A binder for this site on FeaR, a transcriptional regulator from Enterobacterales, faced a mixed chemical problem. The surface placed aromatic and aliphatic groups among arginines and aspartates, so a partner had to cover nonpolar atoms while accommodating the charges beside them.

The target sequence was: VGSITRLLQESMNNPALSETESEAALQAMVCLLRPVLHQRESVQPRRERQFQKVVTLIDDNIREEILRPEWIAGETGMSVRSLYRMFADKGLVVAQYIRNRRLDFCADAIRHAADDEKLAGIGFHWGFSDQSHFSTVFKQRFGMTPGEYRRKFR

The starting design, a 94-residue minibinder, was: SKKLKKLIKLIKKLKKKVKEGDFDEAMFIVNEIINILLGDDDPDDELDPEDMKEIIKSLIPVLKEFFNVATDKKERKQLKFHIRFLKRRLKALQ

Predicted complex (target, then binder):
């Protein structure tokens, strides 16, 4: 058992908080699993950092027409195959994720729009070039049209 | 439309790769097709609802065939997810 495992065990054995028998068993389990958990933590933070890098890139470029799987893969140093797998492992589809993020930005813009600001421009600002299509996919995601959304959340 | 032509070509390629047993490439093609169907990157090249219905109707049997021959647990899970999603999408279009 490594010195880090020992330190965790010592902190969990705080006398002021008398441990139950089940907590003692939990401490023992943590000690036995520490090498596996340490390895998982190293891999998980790297993979999670890579995913967050992709998500950040998407958000930073959400309005751009070039925001496509091939471009994202190139910018983040991975293959398109790896990008698809990364999102599939999380139960996501890259293209749908991008659409949903654009719609999220639209919804936020609607909530913060001035009372006289027209909704038609919001879809165009966030990468939708067809107002009818924008309204349709907005309704699919939020259960109501952009106009209904404004009325409800303003 | 350019998107329609690309999807038809990809579905034909998918059928071939499933038949050949190249399941890694087949799964990559599935993901490519699904990302095209759900993408909004070119609103001017959108499929109309009838073309969308026909593509989905063509795609579902190919995915079911792939699912029936795939042995990898992760691939089977992803295929099942896509089949369910496409069936829901098809119902919404009708």
């Amino acid at each position: 058992v490594g010195s880090i495992t020992r330190l965790l065990q010592e902190s969990m054995n705080n006398p002021a908080l008398s441990e139950t028998e089940s907590e003692a068993a939990l401490q023992a389990m943590v000690c036995l699993l520490r090498p596996v958990l340490h390895q998982r933590e190293s891999v998980q933070p790297r993979r999670e950092r890579q995913f967050q890098k992709v998500v950040t890139l998407i958000d930073d470029n959400i309005r751009e027409e070039i925001l496509r799987p091939e471009w994202i893969a190139g910018e983040t140093g991975m293959s398109v195959r790896s990008l698809y797998r990364m999102f599939a492992d999380k139960g996501l589809v890259v293209a749908q994720y991008i659409r949903n993020r654009r719609l999220d930005f639209c919804a936020d813009a609607i909530r913060h729009a001035a009372d006289d600001e027209k909704l038609a421009g919001i879809g165009f600002h966030w990468g939708f070039s067809d107002q009818s299509h924008f309204s349709t996919v907005f309704k699919q995601r939020f259960g109501m049209t952009p106009g209904e959304y404004r009325r409800k959340f303003r | 439309s350019k998107k329609l032509k690309k999807l038809i070509k990809l579905i034909k390629k998918l059928k071939k790769k499933v038949k050949e047993g190249d399941f890694d490439e087949a799964m990559f093609i599935v993901n490519e097709i699904i990302n095209i169907l759900l993408g909004d990157d070119d609103p001017d090249d959108e499929l109309d609802p009838e073309d969308m219905k026909e593509i989905i109707k063509s795609l579902i049997p190919v995915l079911k065939e792939f699912f029936n021959v795939a042995t990898d647990k992760k691939e089977r899970k992803q295929l099942k997810f896509h089949i369910r999603f496409l069936k829901r999408r098809l119902k919404a279009l009708q």

Its second helix lay across the target's Y84 and V93, the following acidic loop reached the target's R68, R99 and H133, and its fourth helix met the target's A88. All structures and binding outcomes here were computed, not measured. Each trial mutated the reference, meaning the best design so far, and was compared with it.

The first trial, F28R, replaced a helix 2 phenylalanine that rested against the target's V80, R81 and Y84. The predicted verdict was much worse binding. No reliable complex emerged, probably because a cation was a poor substitute for a flat nonpolar ring, especially beside the target's R81.

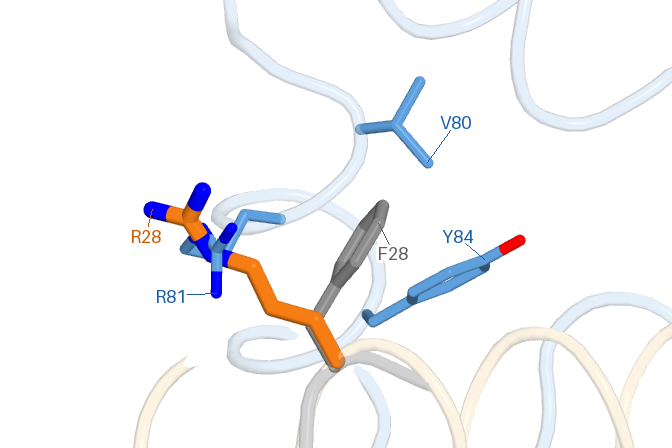
F28R is overlaid on the earlier pose near V80, R81 and Y84, with the old side chain gray, the new one orange and target residues blue. Only one of the repeated predictions is pictured each time, with dashes for its possible hydrogen bonds; the text counts only contacts that most of the models share.

E46L removed a loop glutamate that touched and hydrogen-bonded to the target's H133 but also lay near its D130. Modelling gave improved binding, and this variant became the reference. Leucine still leaned on H133, while the binder's F85 gained contact with the target's Q96 and its L38 drew back from the target's V93. Relief of repulsion from D130 apparently outweighed the lost hydrogen bond.

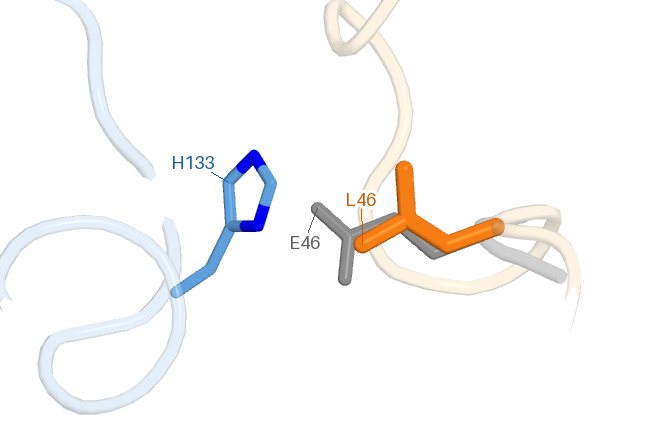
E46L is shown beside the target's H133.

E32Q/L38F altered helix 2, where E32 grazed the target's Y84 and L38 brushed its V93, A95, Q96 and R99. Against the reference, the pair was predicted to win on binding, and both were kept. The new side chains also made only glancing contact, although the binder's F85 now reached the target's V93. The gain may have been indirect and could not be assigned to either mutation.

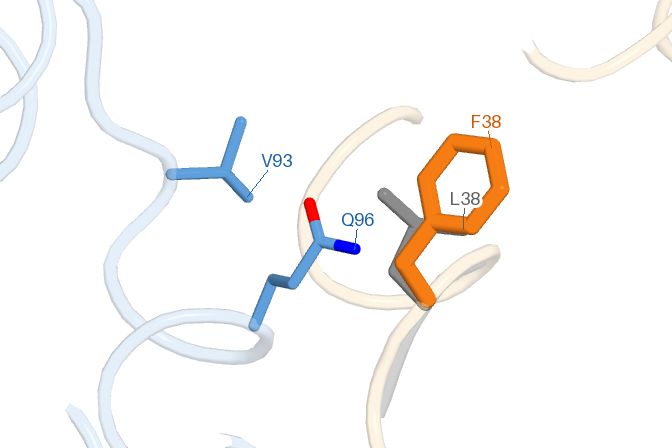
L38F is shown with the target's V93 and Q96.

In D51E/F81V/H82Y, the helix 3 aspartate had no lasting target contact. On helix 4, F81 lay against the target's G91, L92 and V93, and H82 skimmed its A88. Computed binding improved, and all three mutations were carried forward. Neither E51 nor V81 engaged the target steadily, and Y82 only brushed A88 and V93. The binder's R89 no longer sat near the target's R99, which may have eased repulsion, but other contacts were lost and the cause remained unclear.

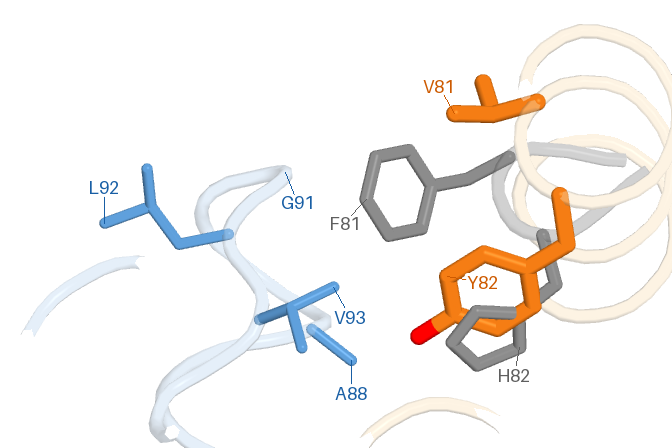
F81V and H82Y are shown with the target's A88, G91, L92 and V93.

D24E/E25Y/N35E returned to helix 2. D24 just reached the target's R81, E25 formed a salt bridge with it, and N35 packed against the target's Y84 and A95, hydrogen-bonding to the A95 backbone. The prediction was a large regression. E24 took over the salt bridge, Y25 found no steady partner, and E35 met the target's P69 instead. The binder shifted, pulling its F28 off R81 and Y84. Loss of the asparagine's hydrogen bond plausibly contributed, though it was not tested alone.

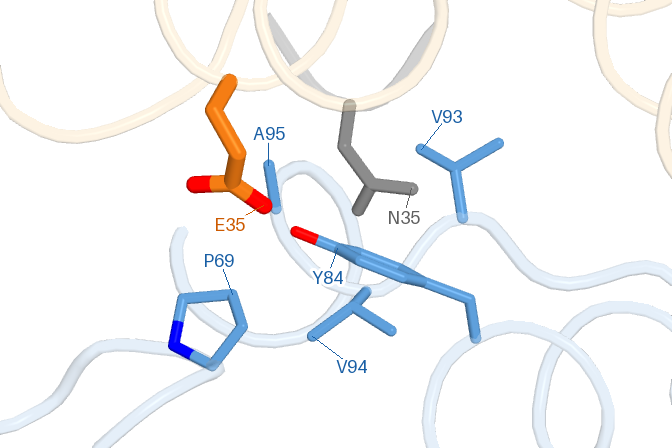
N35E is shown among the target's P69, Y84, V93, V94 and A95.

N35V/L46Y/Y82W changed the same asparagine, the leucine on the target's H133, and the tyrosine at the edge of its A88 and V93. The variant was expected to bind far less strongly than the reference. It had no dependable pose. Valine has no side-chain hydrogen-bond donor, and the larger rings may have crowded their sites, but these effects were inseparable.

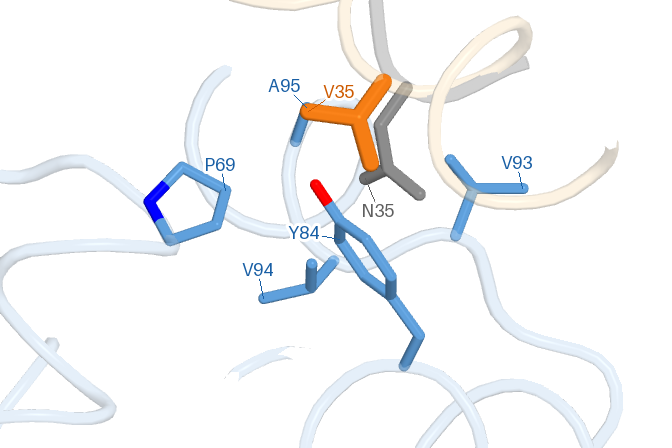
N35V is overlaid on the earlier pose near the target's Y84, V93 and A95.

N31A shortened a helix 2 asparagine that pressed against the target's Y84. The computed verdict was much better binding, making this the new reference. Alanine kept the contact, while the binder's F38 settled onto the target's Q96 and its G39 backbone hydrogen-bonded to the target's R99. The binder's D44 also came near the like-charged target D130. A methyl group probably let the helix seat more snugly without burying a polar amide, and alanine also favors helix formation.

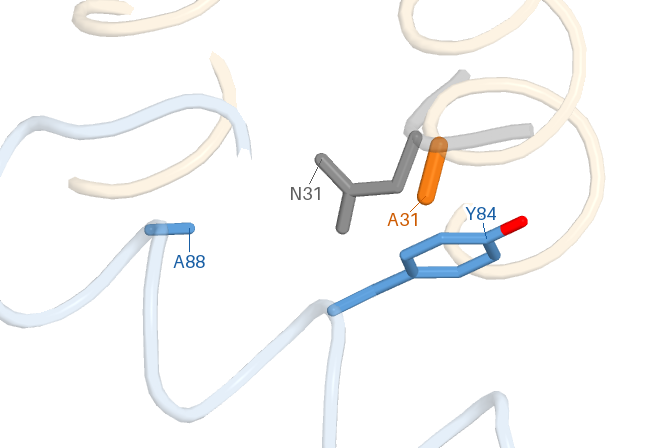
N31A is shown with the target's Y84 and A88.

D41S/K73P/K91R replaced a loop aspartate salt-bridged to the target's R68 and two helix 4 lysines without steady target contacts. Modelled binding was essentially unaltered, so the reference stayed. None of the new residues engaged the target, and the binder's D40 stopped packing on the target's H133. The R68 bridge seemed dispensable here, perhaps because water competes well for exposed charges.

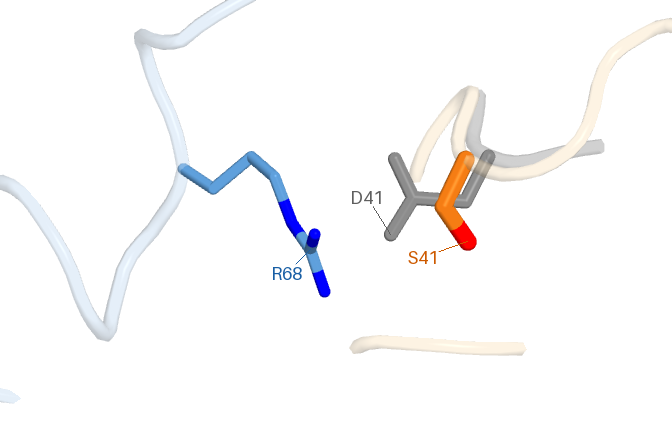
D41S is shown beside the target's R68.

M27E/D41S/Q78Y combined the same aspartate mutation with changes to a helix 2 methionine that lacked a steady target partner and a helix 4 glutamine that touched the target's A88 and hydrogen-bonded to its D89. Against the reference, it was predicted to lose heavily. No convincing complex formed, leaving no contacts to explain why.

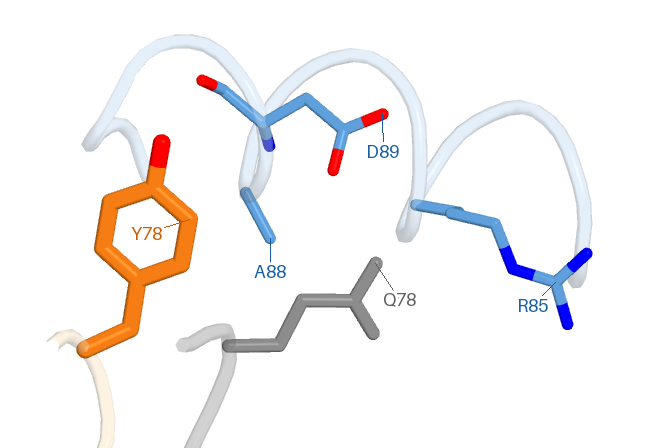
Q78Y is overlaid on the earlier pose near the target's R85, A88 and D89.

A31K put lysine in place of the alanine resting on the target's Y84. Predicted binding deteriorated sharply, and the binder found no reliable placement. Together with the asparagine result, this suggested a tight space suited to a small nonpolar group. The target's nearby R81 and R85 may also have repelled the new charge.

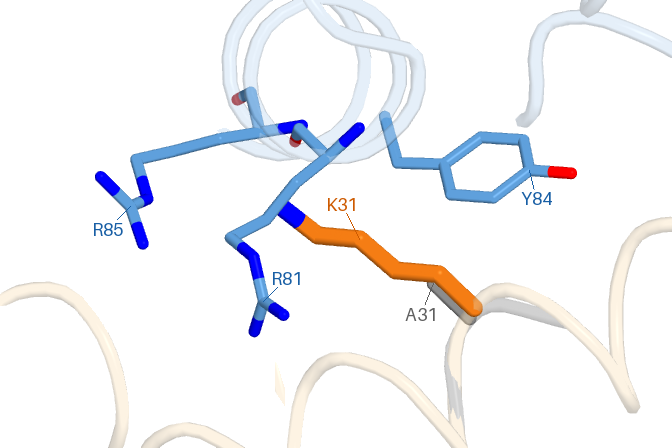
A31K is overlaid on the earlier pose near the target's R81, Y84 and R85.

P43I/K77E/Y82K altered a loop proline against the target's D130, a helix 4 lysine grazing its D89, and the tyrosine that by now packed on its A88 and V93. The calculation indicated a severe regression, without a trustworthy pose. A freer loop, an acid beside D89 and a charge on a nonpolar patch were all possible causes.

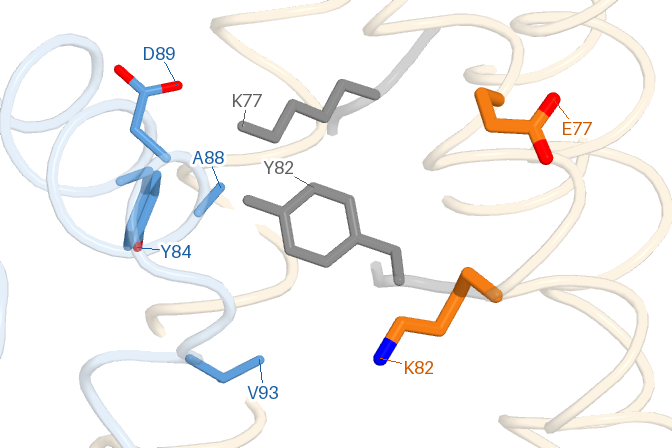
Y82K and K77E are overlaid on the earlier pose near the target's Y84, A88, D89 and V93.

In I34A/N35M/V81M, the binder's I34 lay on the target's V93, N35 held the target's A95 backbone, and V81 now touched the target's G91. This variant was predicted to bind much less strongly. A34 scarcely reached V93, whereas M35 spread over the target's P69, Y84, V94 and A95, and M81 added its A88. The hydrogen bond to A95 disappeared, as did the binder's G39 hydrogen bond to the target's R99. Broader packing apparently could not offset these losses.

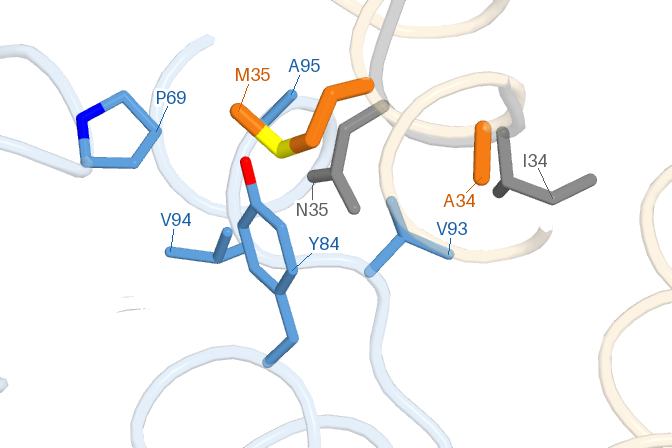
N35M and I34A are shown near the target's Y84, V93 and A95, with the old binder overlaid on the new pose.

Q78Y alone replaced the glutamine on the target's A88 and D89. The prediction was no appreciable difference, and the reference was retained. Tyrosine preserved the hydrogen bond to D89 and also packed on the target's R85, while the binder's K77 hydrogen-bonded to the D89 backbone. Either side chain seemed adequate here, and the added contacts brought no evident gain.

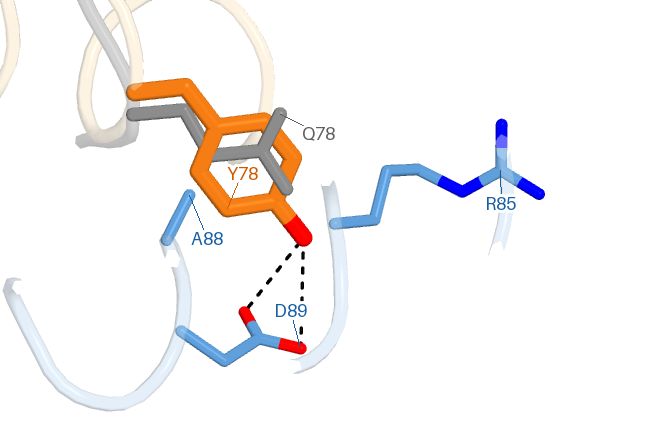
Q78Y is shown with the target's R85, A88 and D89.

G39H/D40E/V81A changed the loop glycine bonded to the target's R99, the aspartate that salt-bridged R99 and hydrogen-bonded to the target's H133, and the valine on its G91. Modelling showed badly impaired binding. E40 preserved the aspartate's interactions, but H39 lost the backbone hydrogen bond and lay against the target's R68, P69 and A95. A81 had no steady contact, and the binder's F38 and Y82 left the target's Q96 and A88, respectively. A side chain at position 39 may have distorted the loop, although the other mutations could have contributed.

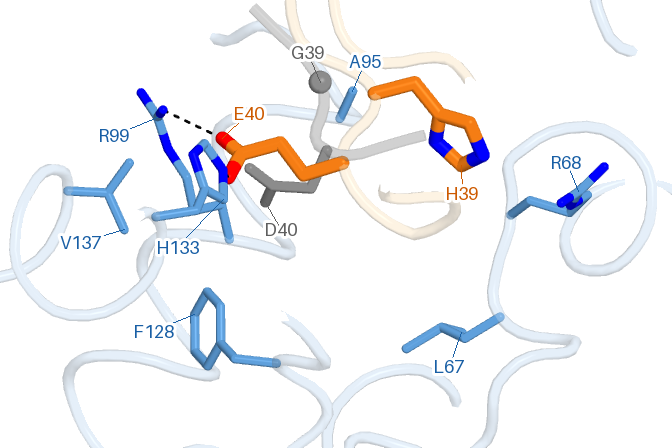
D40E and G39H are shown among the target's R68, A95, R99 and H133.

F38N/Y82W/R84Y replaced the phenylalanine on the target's Q96, the tyrosine on its A88 and V93, and a helix 4 arginine grazing its G91. Against the reference, a wide loss in binding was predicted. N38 still touched Q96, but the binder's W82 and Y84 had no lasting contacts. The pose moved, breaking hydrogen bonds to the target's R99 and D89. Tryptophan may have fitted poorly, but it was never tested alone.

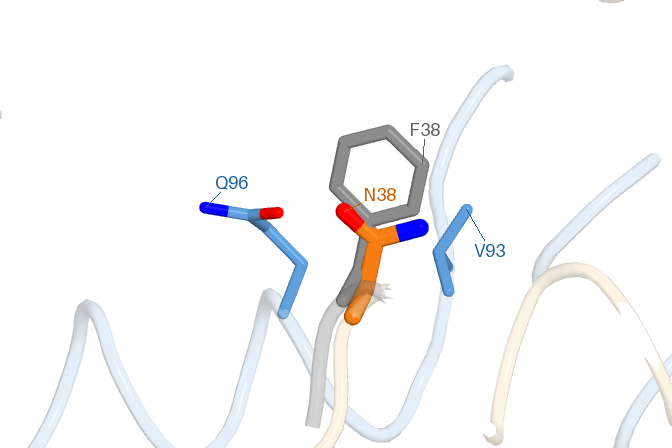
F38N is shown with the target's V93 and Q96.

M27E alone introduced an acid where methionine had made no steady target contact. Computed binding held about level, and the mutation was not kept. E27 formed a salt bridge with the target's R85 while the binder's Q78 lost its hydrogen bond to the target's D89, possibly an even exchange. M27E, Q78Y and D41S had thus each been tolerated in separate variants, yet were predicted to be very damaging together.

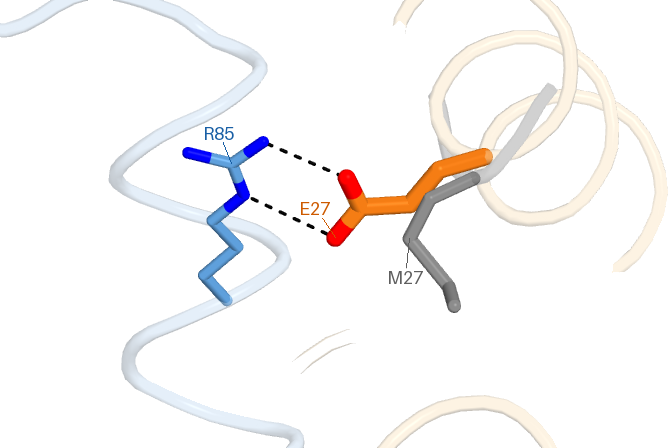
M27E is shown beside the target's R85.

The best design was therefore the one established by N31A, carrying N31A/E32Q/L38F/E46L/D51E/F81V/H82Y. It had a confidently modelled interface and was predicted to bind far better than the start.

Its sequence was: SKKLKKLIKLIKKLKKKVKEGDFDEAMFIVAQIINILFGDDDPDDLLDPEEMKEIIKSLIPVLKEFFNVATDKKERKQLKVYIRFLKRRLKALQ

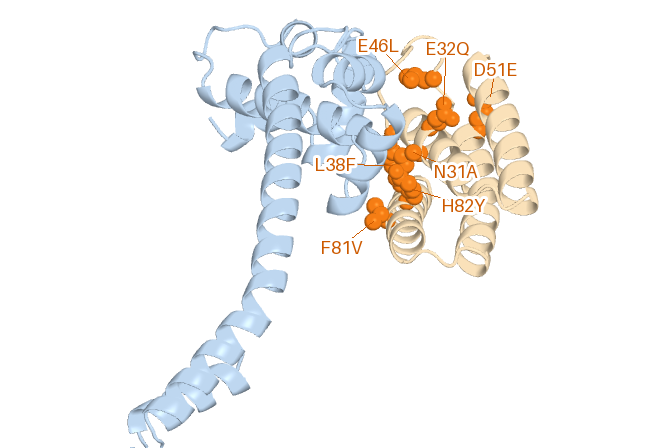
The final complex is shown with the target pale blue, the binder pale orange and side chains that differ from the start as orange spheres.

The predictions favored a close-fitting helix 2, with phenylalanine at binder position 28 over the target's V80, R81 and Y84, alanine at 31 against Y84, and a nonpolar leucine rather than glutamate at 46, near the target's D130 and H133. Single mutations supported those choices. Combined mutations suggested, less firmly, keeping the binder's I34 and Y82 on the target's V93, its N35 hydrogen-bonded to the target's A95 backbone, and its F38 on the target's Q96. They likewise favored glycine at 39 for the target's R99, alongside an acid at 40, which every variant retained.

The features to avoid were positive charge at binder positions 28 and 31, bulk at 31, and probably any replacement of the polar anchors at 35 and 39. Extra contacts at 27 and 78 offered no predicted advantage, and mutations tolerated separately could not be assumed to be compatible.